Designing a minibinder against GDP-mannose pyrophosphatase

A glutamate stands at the edge of a largely hydrophobic patch of strands and helix on bacterial GDP-mannose pyrophosphatase, the target of this 63-residue minibinder. All structures and binding effects here come from computer predictions, not experiments.

Target: MQQNNSKLMYHCKIFEVWEEEVLFPNGKHAKQSRIDHLPTVAVIAVNAGKEIFLIKQYRNAVKKTLWEIPAGTLSSLEEPPLSCAQRELAEETGFQAGIFIPLFEGYLLPGYCNEYMYFFLAEDLFPAPLPPDEDEFIELHPTGIMQAKSLLASGKIIDAKTALGIILADNYLNKAQRVKTT

Starting binder: MEIIELTASEFSSSSELFAAAWRIYREIRREYGFDRASRIRFLFDREAAFRGGDDPRLLVVVD

A model of the two together, with the target as the first chain:
Amino acid sequence: MQQNNSKLMYHCKIFEVWEEEVLFPNGKHAKQSRIDHLPTVAVIAVNAGKEIFLIKQYRNAVKKTLWEIPAGTLSSLEEPPLSCAQRELAEETGFQAGIFIPLFEGYLLPGYCNEYMYFFLAEDLFPAPLPPDEDEFIELHPTGIMQAKSLLASGKIIDAKTALGIILADNYLNKAQRVKTT
Amino acid sequence: MEIIELTASEFSSSSELFAAAWRIYREIRREYGFDRASRIRFLFDREAAFRGGDDPRLLVVVD
């Protein structure tokens, strides 16, 4: 597939919309739209009591308050995902972490958007010394892993990155308790 | 197991410290694959406050 003529259609802080003329292998031309989005992070924060930090956040794009794991967008392509992860955790929960583990990374919506998300497990949590965000509408809910799985199974969690984060955390926490089947 | 210590005395800012740690992750992922890279742990020195205290220290533990 060959791309010719790209046109910027919209620009904001975190993404751009492009329209491109594309020549397909069959010789047909088409216009396709795509979104260039800065990379993102998601943090599965686990406290000493084995609770994960879920938040409730209003998402205007879907007109709903959702159960989510902490997440955010890199300030620029130059910001390391690890720096973003610690910053976003502190901003959204008031905690920082002494340990980060990079559990997963990948595209979220590659059919039309190149947003690439880095998933971190965060352990050794401690209160951050930062003031709260003035316009923050986020509720912190430390949630046991079994309760988090119940919220997922009952359809209360309908955010895909959060569903994946719970699965990743469950797998990580179970490694030391793994029982082999004969 | 290998432990790589990164300190502010080696870098001009904390953002360069994070960047150096992330380059180690990317190099391990490129050379040895994600399975090994996903076992890396980034350890922050809690006694060195990241925003208002002592210079940060960061350990990169490679299994």
């Amino acid at each position: 597939m060959q791309q010719n003529n790209s046109k910027l259609m919209y620009h904001c802080k975190i993404f751009e919309v492009w329209e491109e003329e594309v020549l397909f292998p069959n010789g047909k031309h088409a216009k396709q739209s795509r979104i260039d989005h800065l990379p993102t992070v998601a943090v599965i924060a686990v406290n000493a009591g084995k609770e994960i930090f879920l938040i409730k956040q209003y998402r205007n794009a879907v007109k709903k308050t959702l159960w989510e794991i902490p997440a955010g967008t890199l300030s620029s392509l130059e910001e390391p995902p690890l720096s973003c992860a610690q910053r976003e955790l502190a901003e959204e929960t008031g905690f920082q972490a002494g340990i980060f583990i990079p559990l997963f990374e990948g595209y979220l919506l590659p059919g039309y958007c190149n947003e690439y998300m880095y998933f971190f497990l965060a352990e050794d949590l401690f209160p951050a010394p930062l003031p709260p965000d003035e316009d923050e509408f986020i509720e912190l809910h430390p949630t046991g892993i079994m309760q988090a799985k119940s919220l997922l199974a009952s359809g209360k969690i309908i955010d895909a990155k959060t569903a994946l984060g719970i699965i990743l955390a469950d797998n990580y926490l179970n490694k030391a308790q793994r029982v082999k089947t004969t | 197991m290998e432990i790589i210590e990164l300190t502010a005395s080696e870098f001009s800012s904390s953002s360069e410290l994070f960047a150096a740690a992330w380059r180690i992750y990317r190099e391990i992922r490129r050379e040895y694959g994600f399975d090994r890279a996903s076992r890396i742990r980034f350890l922050f020195d809690r006694e060195a406050a990241f925003r208002g205290g002592d210079d940060p220290r960061l350990l990169v533990v490679v299994d």

Residues numbered up to 63, and all mutations, belong to the binder; higher numbers belong to the target. The binder's first helix lies across the patch, while its second strand pairs with the target's backbone at Gly98 and Phe100. Each design is built on the current lead, initially the starting binder, and compared with it.

Problem 1. Ser15 in the first helix grazes Pro80, and Phe44 in the pairing strand packs against Leu82, Gly98 and Phe100. What do S15Q and F44I do?

Solution. Computed binding goes up, and this becomes the current lead. Gln15 packs against Pro80, while Ile44 keeps the Gly98 backbone hydrogen bond and the Phe100 contact. Glutamine's reach or isoleucine's preference for strands could be responsible.

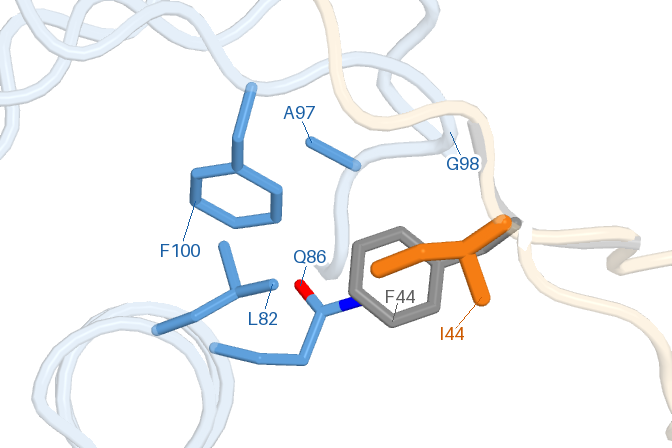
F44I near the target's Leu82, Gly98 and Phe100, with the old side chain gray, the new one orange and target residues blue. Dashes in these pictures mark polar contacts in a single prediction; the text goes by what most predictions agree on, which may be fewer bonds.

Problem 2. Arg26 and Arg29 in the first helix both form salt bridges with Glu105. What follows from R26Y and R29E?

Solution. Predicted binding is about the same, so the lead stays. Tyr26 has no steady contact, and Glu29 puts like charge beside Glu105. Trp22 regains contact with Pro80, but the contacts do not fully explain this tolerance.

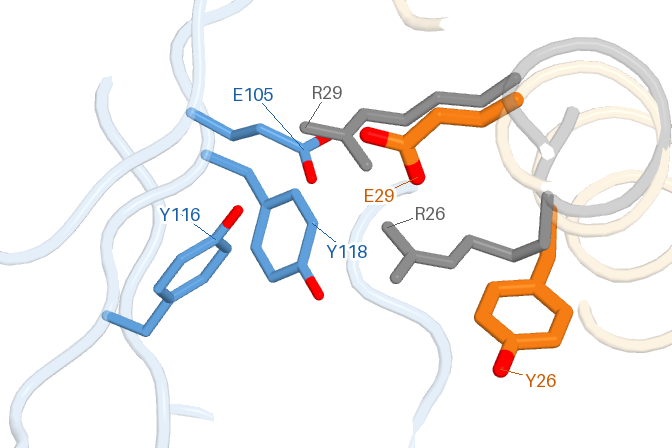
R29E and R26Y with the target's Glu105, Tyr116 and Tyr118.

Problem 3. Loop residues Phe50 and Pro56 have no steady target contact. How do F50L and P56G fare?

Solution. The design is predicted to bind better and takes the lead. Leu50 and neighboring Ala49 now pack against Phe126, while Gly56 stays clear of the target. A smaller side chain or a freer backbone may let the loop settle.

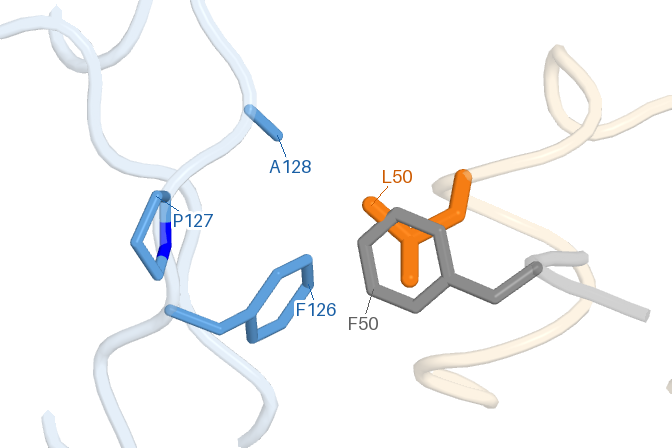
F50L beside the target's Phe126, Pro127 and Ala128.

Problem 4. Arg26 lightly touches Tyr118, Ala37 in the second helix grazes Pro102, and strand residue Leu43 brushes Gly98 and Ile99. What about R26F, A37I and L43W?

Solution. Computed binding goes down, and the mutations are dropped. Trp43 packs against Ile99, but Phe26 finds no partner and Ile37 makes only glancing contacts. Phe34 loses Leu103 and Ala49 loses Phe126, so the added bulk may shift the binder.

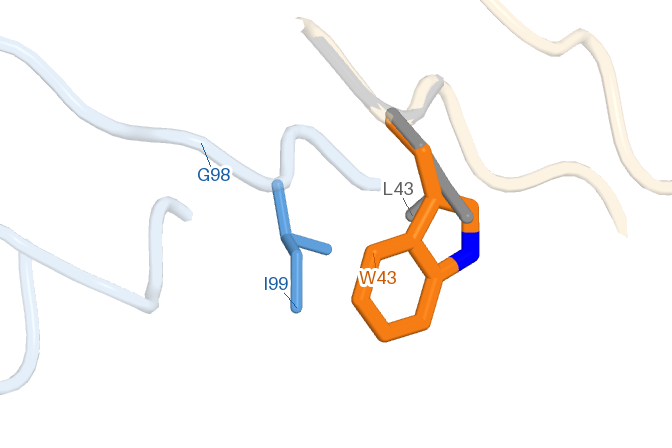
L43W next to the target's Gly98 and Ile99.

Problem 5. Arg29 pairs with Glu105, whereas Asp35 in the second helix and loop residue Arg51 lack steady contacts. What do R29K, D35E and R51G bring?

Solution. They are expected to enhance affinity, giving a new lead. Lys29 keeps the salt bridge, and Glu35 and Gly51 remain off the target. Leu50 moves from Phe126 to Gln86 and Arg87, perhaps helped by the flexible glycine beside it.

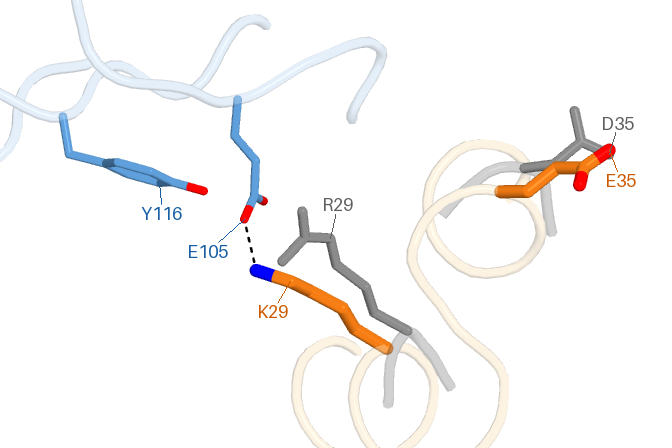
R29K and D35E, shown with the target's Glu105 and Tyr116.

Problem 6. Ser38 in the second helix skims Ile101, Pro102 and Leu103, and loop residue Arg46 packs against Phe126. What happens with S38D and R46Y?

Solution. Computed binding falls sharply, so neither is kept. Tyr46 still meets Phe126, but Asp38 only grazes Lys175, and Tyr25 loses its hydrogen bond to Glu105. A charge near hydrophobic residues may be costly, as may removing the arginine.

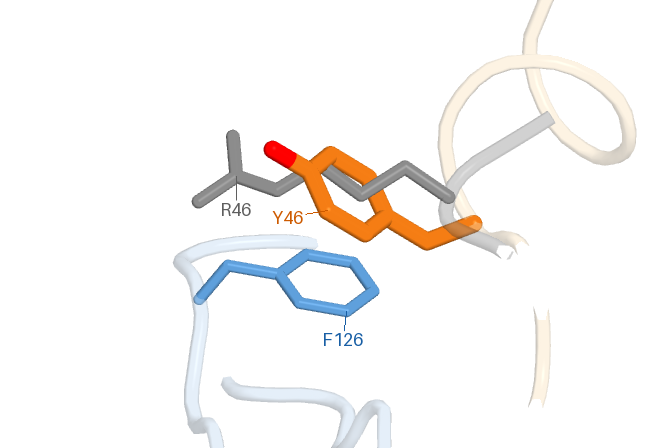
R46Y with the target's Phe126.

Problem 7. Loop residue Ile40 brushes Phe100 through Pro102, and Leu58 in the third strand grazes Leu82. Leu50 packs against Gln86, Arg87 and Leu130, with a backbone hydrogen bond to Gln96. How do I40K, L50M and L58D compare?

Solution. The design is predicted to bind far worse and is set aside. Lys40 still only brushes the target, while Met50 and Asp58 have no steady contact. The loop loses an anchor, and two new charges may disturb the binder's hydrophobic packing.

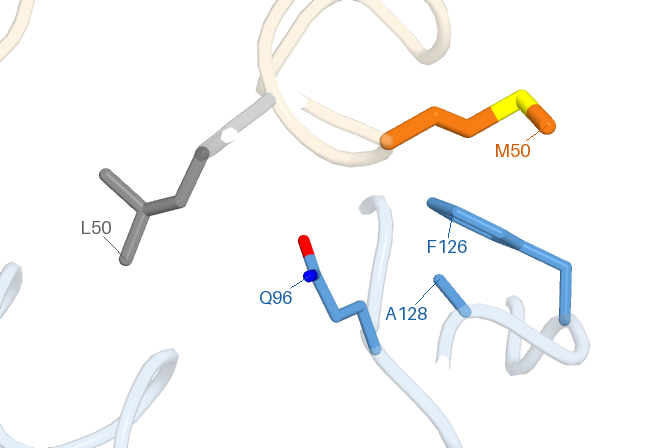
L50M near the target's Gln96, Phe126 and Ala128, with the old binder laid onto the new pose.

Problem 8. In the first helix, Gln15 rests on Pro80 and Phe18 on Leu82 and Ser83. What is the effect of Q15A and F18Y?

Solution. Predicted affinity hardly moves, and the lead stands. Tyr18 keeps the ring's packing and adds a hydrogen bond to Gln86. Ala15 loses Pro80 and Leu50 loses Gln86 and Arg87, so gains and losses may cancel.

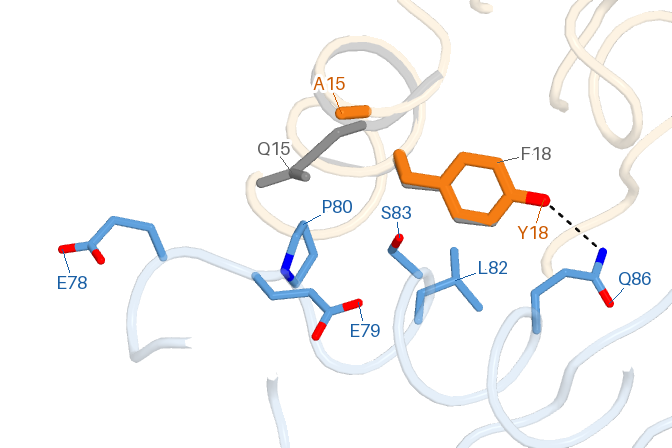
F18Y and Q15A with the target's Pro80, Leu82, Ser83 and Gln86.

Problem 9. Trp22 in the first helix packs against Pro80, Pro81, Tyr118 and Phe120, and Phe34 in the second against Phe104 and Glu105. What do W22N and F34S do?

Solution. They are expected to reduce affinity greatly and are discarded. Asn22 only grazes Pro81, and Ser34 has no steady contact. Small polar side chains probably cannot cover the surface that the rings buried.

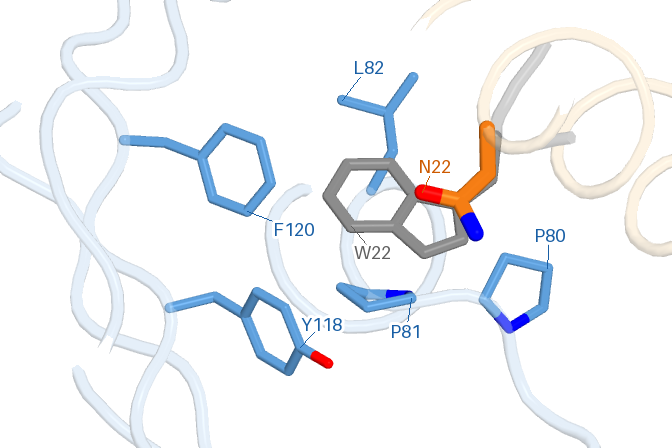
W22N facing the target's Pro80, Pro81, Tyr118 and Phe120.

Problem 10. Lys29 forms a salt bridge with Glu105, and Ile44 packs against Gly98 and Phe100. How do K29Y and I44V fare?

Solution. Computed binding goes down, leaving the lead in place. Tyr29 touches Glu105 without a charge to pair with it. Val44 keeps the backbone hydrogen bond but loses the packing, presumably because it is shorter. Either mutation could account for the drop.

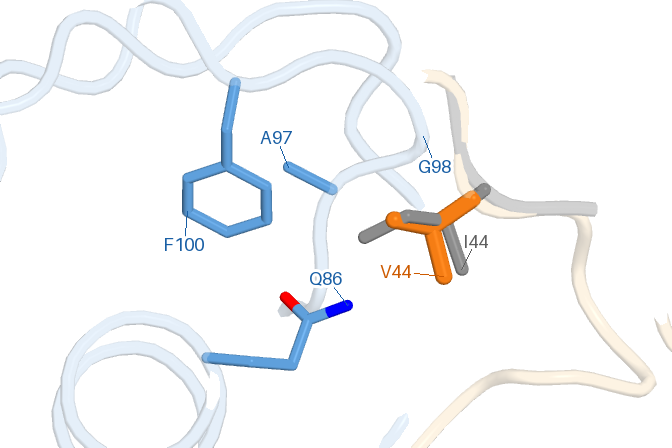
I44V beside the target's Gly98 and Phe100.

Problem 11. Ile44 lies against Gly98 and Phe100, and Arg46 against Phe126. What follows from I44E and R46S?

Solution. Predicted binding is far worse, and the pair is dropped. Glu44 gains a hydrogen bond to Gln86 but leaves Phe100, while Ser46 and Ala49 both lose Phe126. The polar contact apparently cannot repay the lost packing.

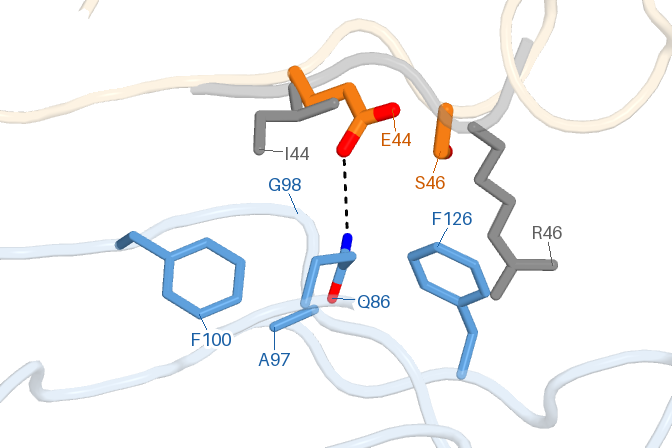
I44E and R46S with the target's Gln86, Gly98, Phe100 and Phe126.

Problem 12. Trp22 spans Pro80, Pro81, Tyr118 and Phe120, and strand residue Phe42 meets Leu82, Phe100 and Pro102. What about W22V and F42M?

Solution. Computed binding drops steeply, so the lead stays. Val22 reaches only Pro81, and Met42 loses Pro102 while keeping its backbone bond to Phe100. Both remain hydrophobic, which suggests that size and shape matter too.

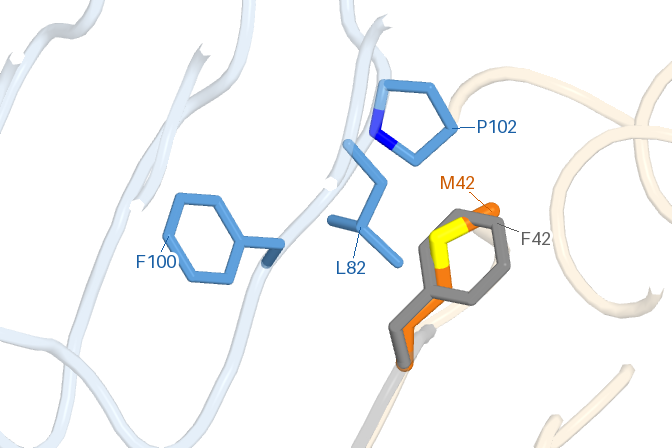
F42M among the target's Leu82, Phe100 and Pro102.

Problem 13. In and just beyond the pairing strand, Arg41 packs against Ile101, Leu43 against Ile99 and Arg46 against Phe126. What do R41Q, L43F and R46Y bring?

Solution. A large loss of affinity is expected, and none is kept. Each new residue retains its partner, but Ala49 loses Phe126, and Leu50 loses Arg87 and its bond to Gln96. The loop may be displaced; R46Y, shared with design 6, is a suspect.

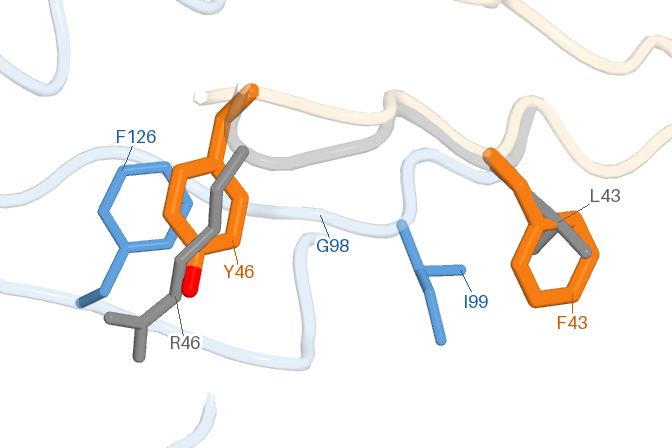
R46Y and L43F with the target's Gly98, Ile99 and Phe126.

Problem 14. Gln15 touches Pro80, and Lys29 pairs with Glu105. How do Q15Y and K29F compare?

Solution. The design is predicted to bind worse and is not carried forward. Tyr15 packs against Glu79 and Pro80 and hydrogen-bonds to the backbone of Glu78 and Glu79, while Phe29 touches Glu105 without a salt bridge. As in design 10, a ring may suit position 29 poorly; design 2 suggests that lost charge alone is not the explanation.

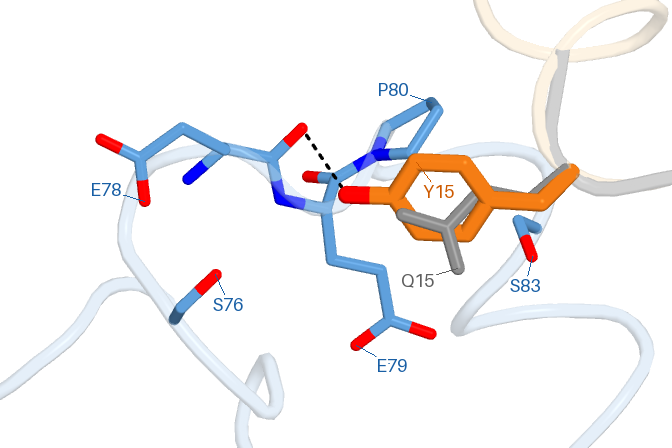
Q15Y near the target's Glu78, Glu79 and Pro80.

Problem 15. Neither Glu35 in the second helix nor loop residue Gly53 has a steady target contact. What happens with E35D and G53S?

Solution. Computed binding is essentially unchanged, as is the lead. Both new residues stay off the target, which probably explains their tolerance.

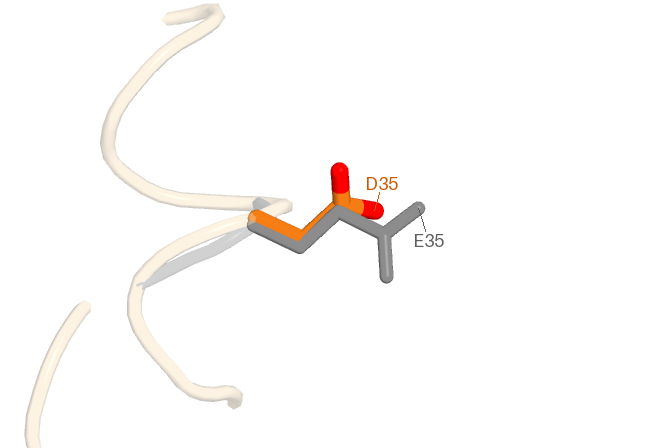
E35D, with no target residue close enough to be drawn.

Problem 16. Ile44 packs against Gly98 and Phe100, and Arg46 against Phe126. What is the effect of I44V and R46L?

Solution. The design is predicted to bind far worse and is discarded. Its placement is too uncertain for contacts to be read. Design 10 carried I44V with a smaller loss, which casts suspicion on R46L.

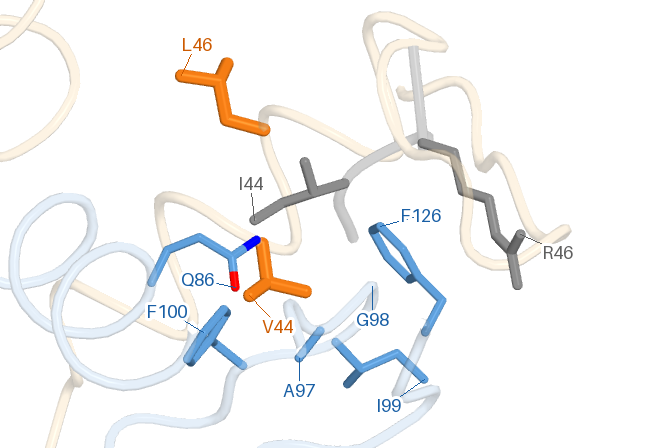
I44V and R46L laid onto the earlier design's pose, near the target's Gly98, Phe100 and Phe126.

Problem 17. Thr7 in the first strand has no steady contact, and Phe18 packs against Leu82 and Ser83. What do T7R and F18Y do?

Solution. Predicted affinity stays about level, and the lead holds. Arg7 remains off the target. Tyr18 again hydrogen-bonds to Gln86 while Leu50 loses Gln86 and Arg87, suggesting that the two compete for this spot.

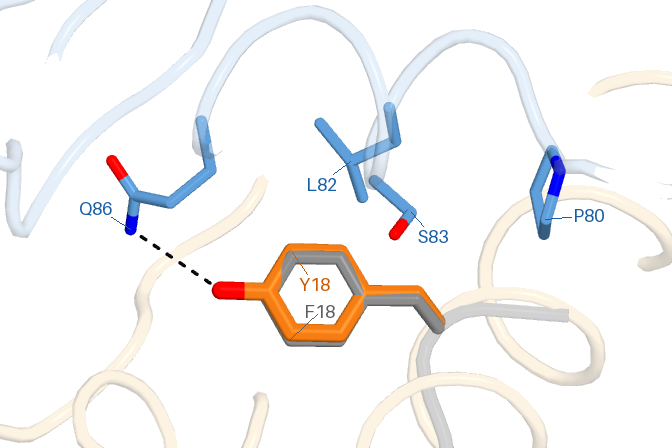
F18Y with the target's Leu82, Ser83 and Gln86.

The best overall is design 5, carrying S15Q, R29K, D35E, F44I, F50L, R51G and P56G. It is predicted to bind far better than the start, with a confidently modelled interface.

Final binder: MEIIELTASEFSSSQELFAAAWRIYREIKREYGFERASRIRFLIDREAALGGGDDGRLLVVVD

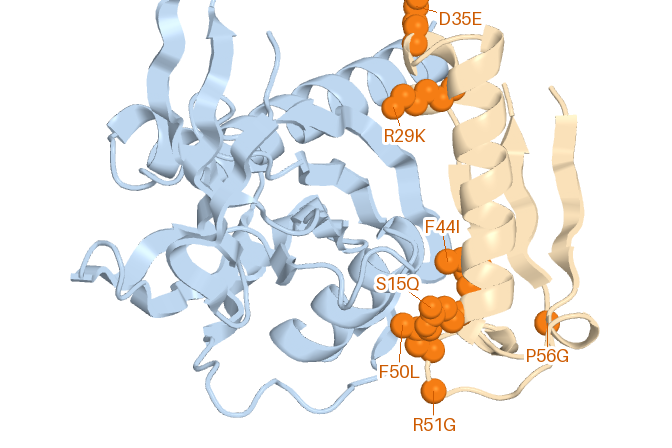
The whole final complex, with the target pale blue, the binder pale orange and side chains that differ from the start as orange spheres.

Because mutations came in groups, preferences at single positions are inferences. The predictions favor large aromatics on the hydrophobic patch: Trp22 against Pro80, Pro81, Tyr118 and Phe120, Phe34 against Phe104, and Phe42 against Leu82, Phe100 and Pro102. Position 18 accepts phenylalanine or tyrosine. They also favor strand pairing at Gly98 and Phe100, with isoleucine at 44, followed by a flexible loop that sets Leu50 against Gln86 and Arg87. Arg46 by Phe126 is worth keeping, since every design replacing it is predicted to bind far worse. At Glu105, the favored arrangement is a hydrogen bond from Tyr25 and a salt bridge from Lys29, though that charge pair appears dispensable.

The predictions argue against shrinking the aromatic anchors, placing rings at 29 or 43, putting valine or glutamate at 44, and introducing charges at 38, 40 or 58.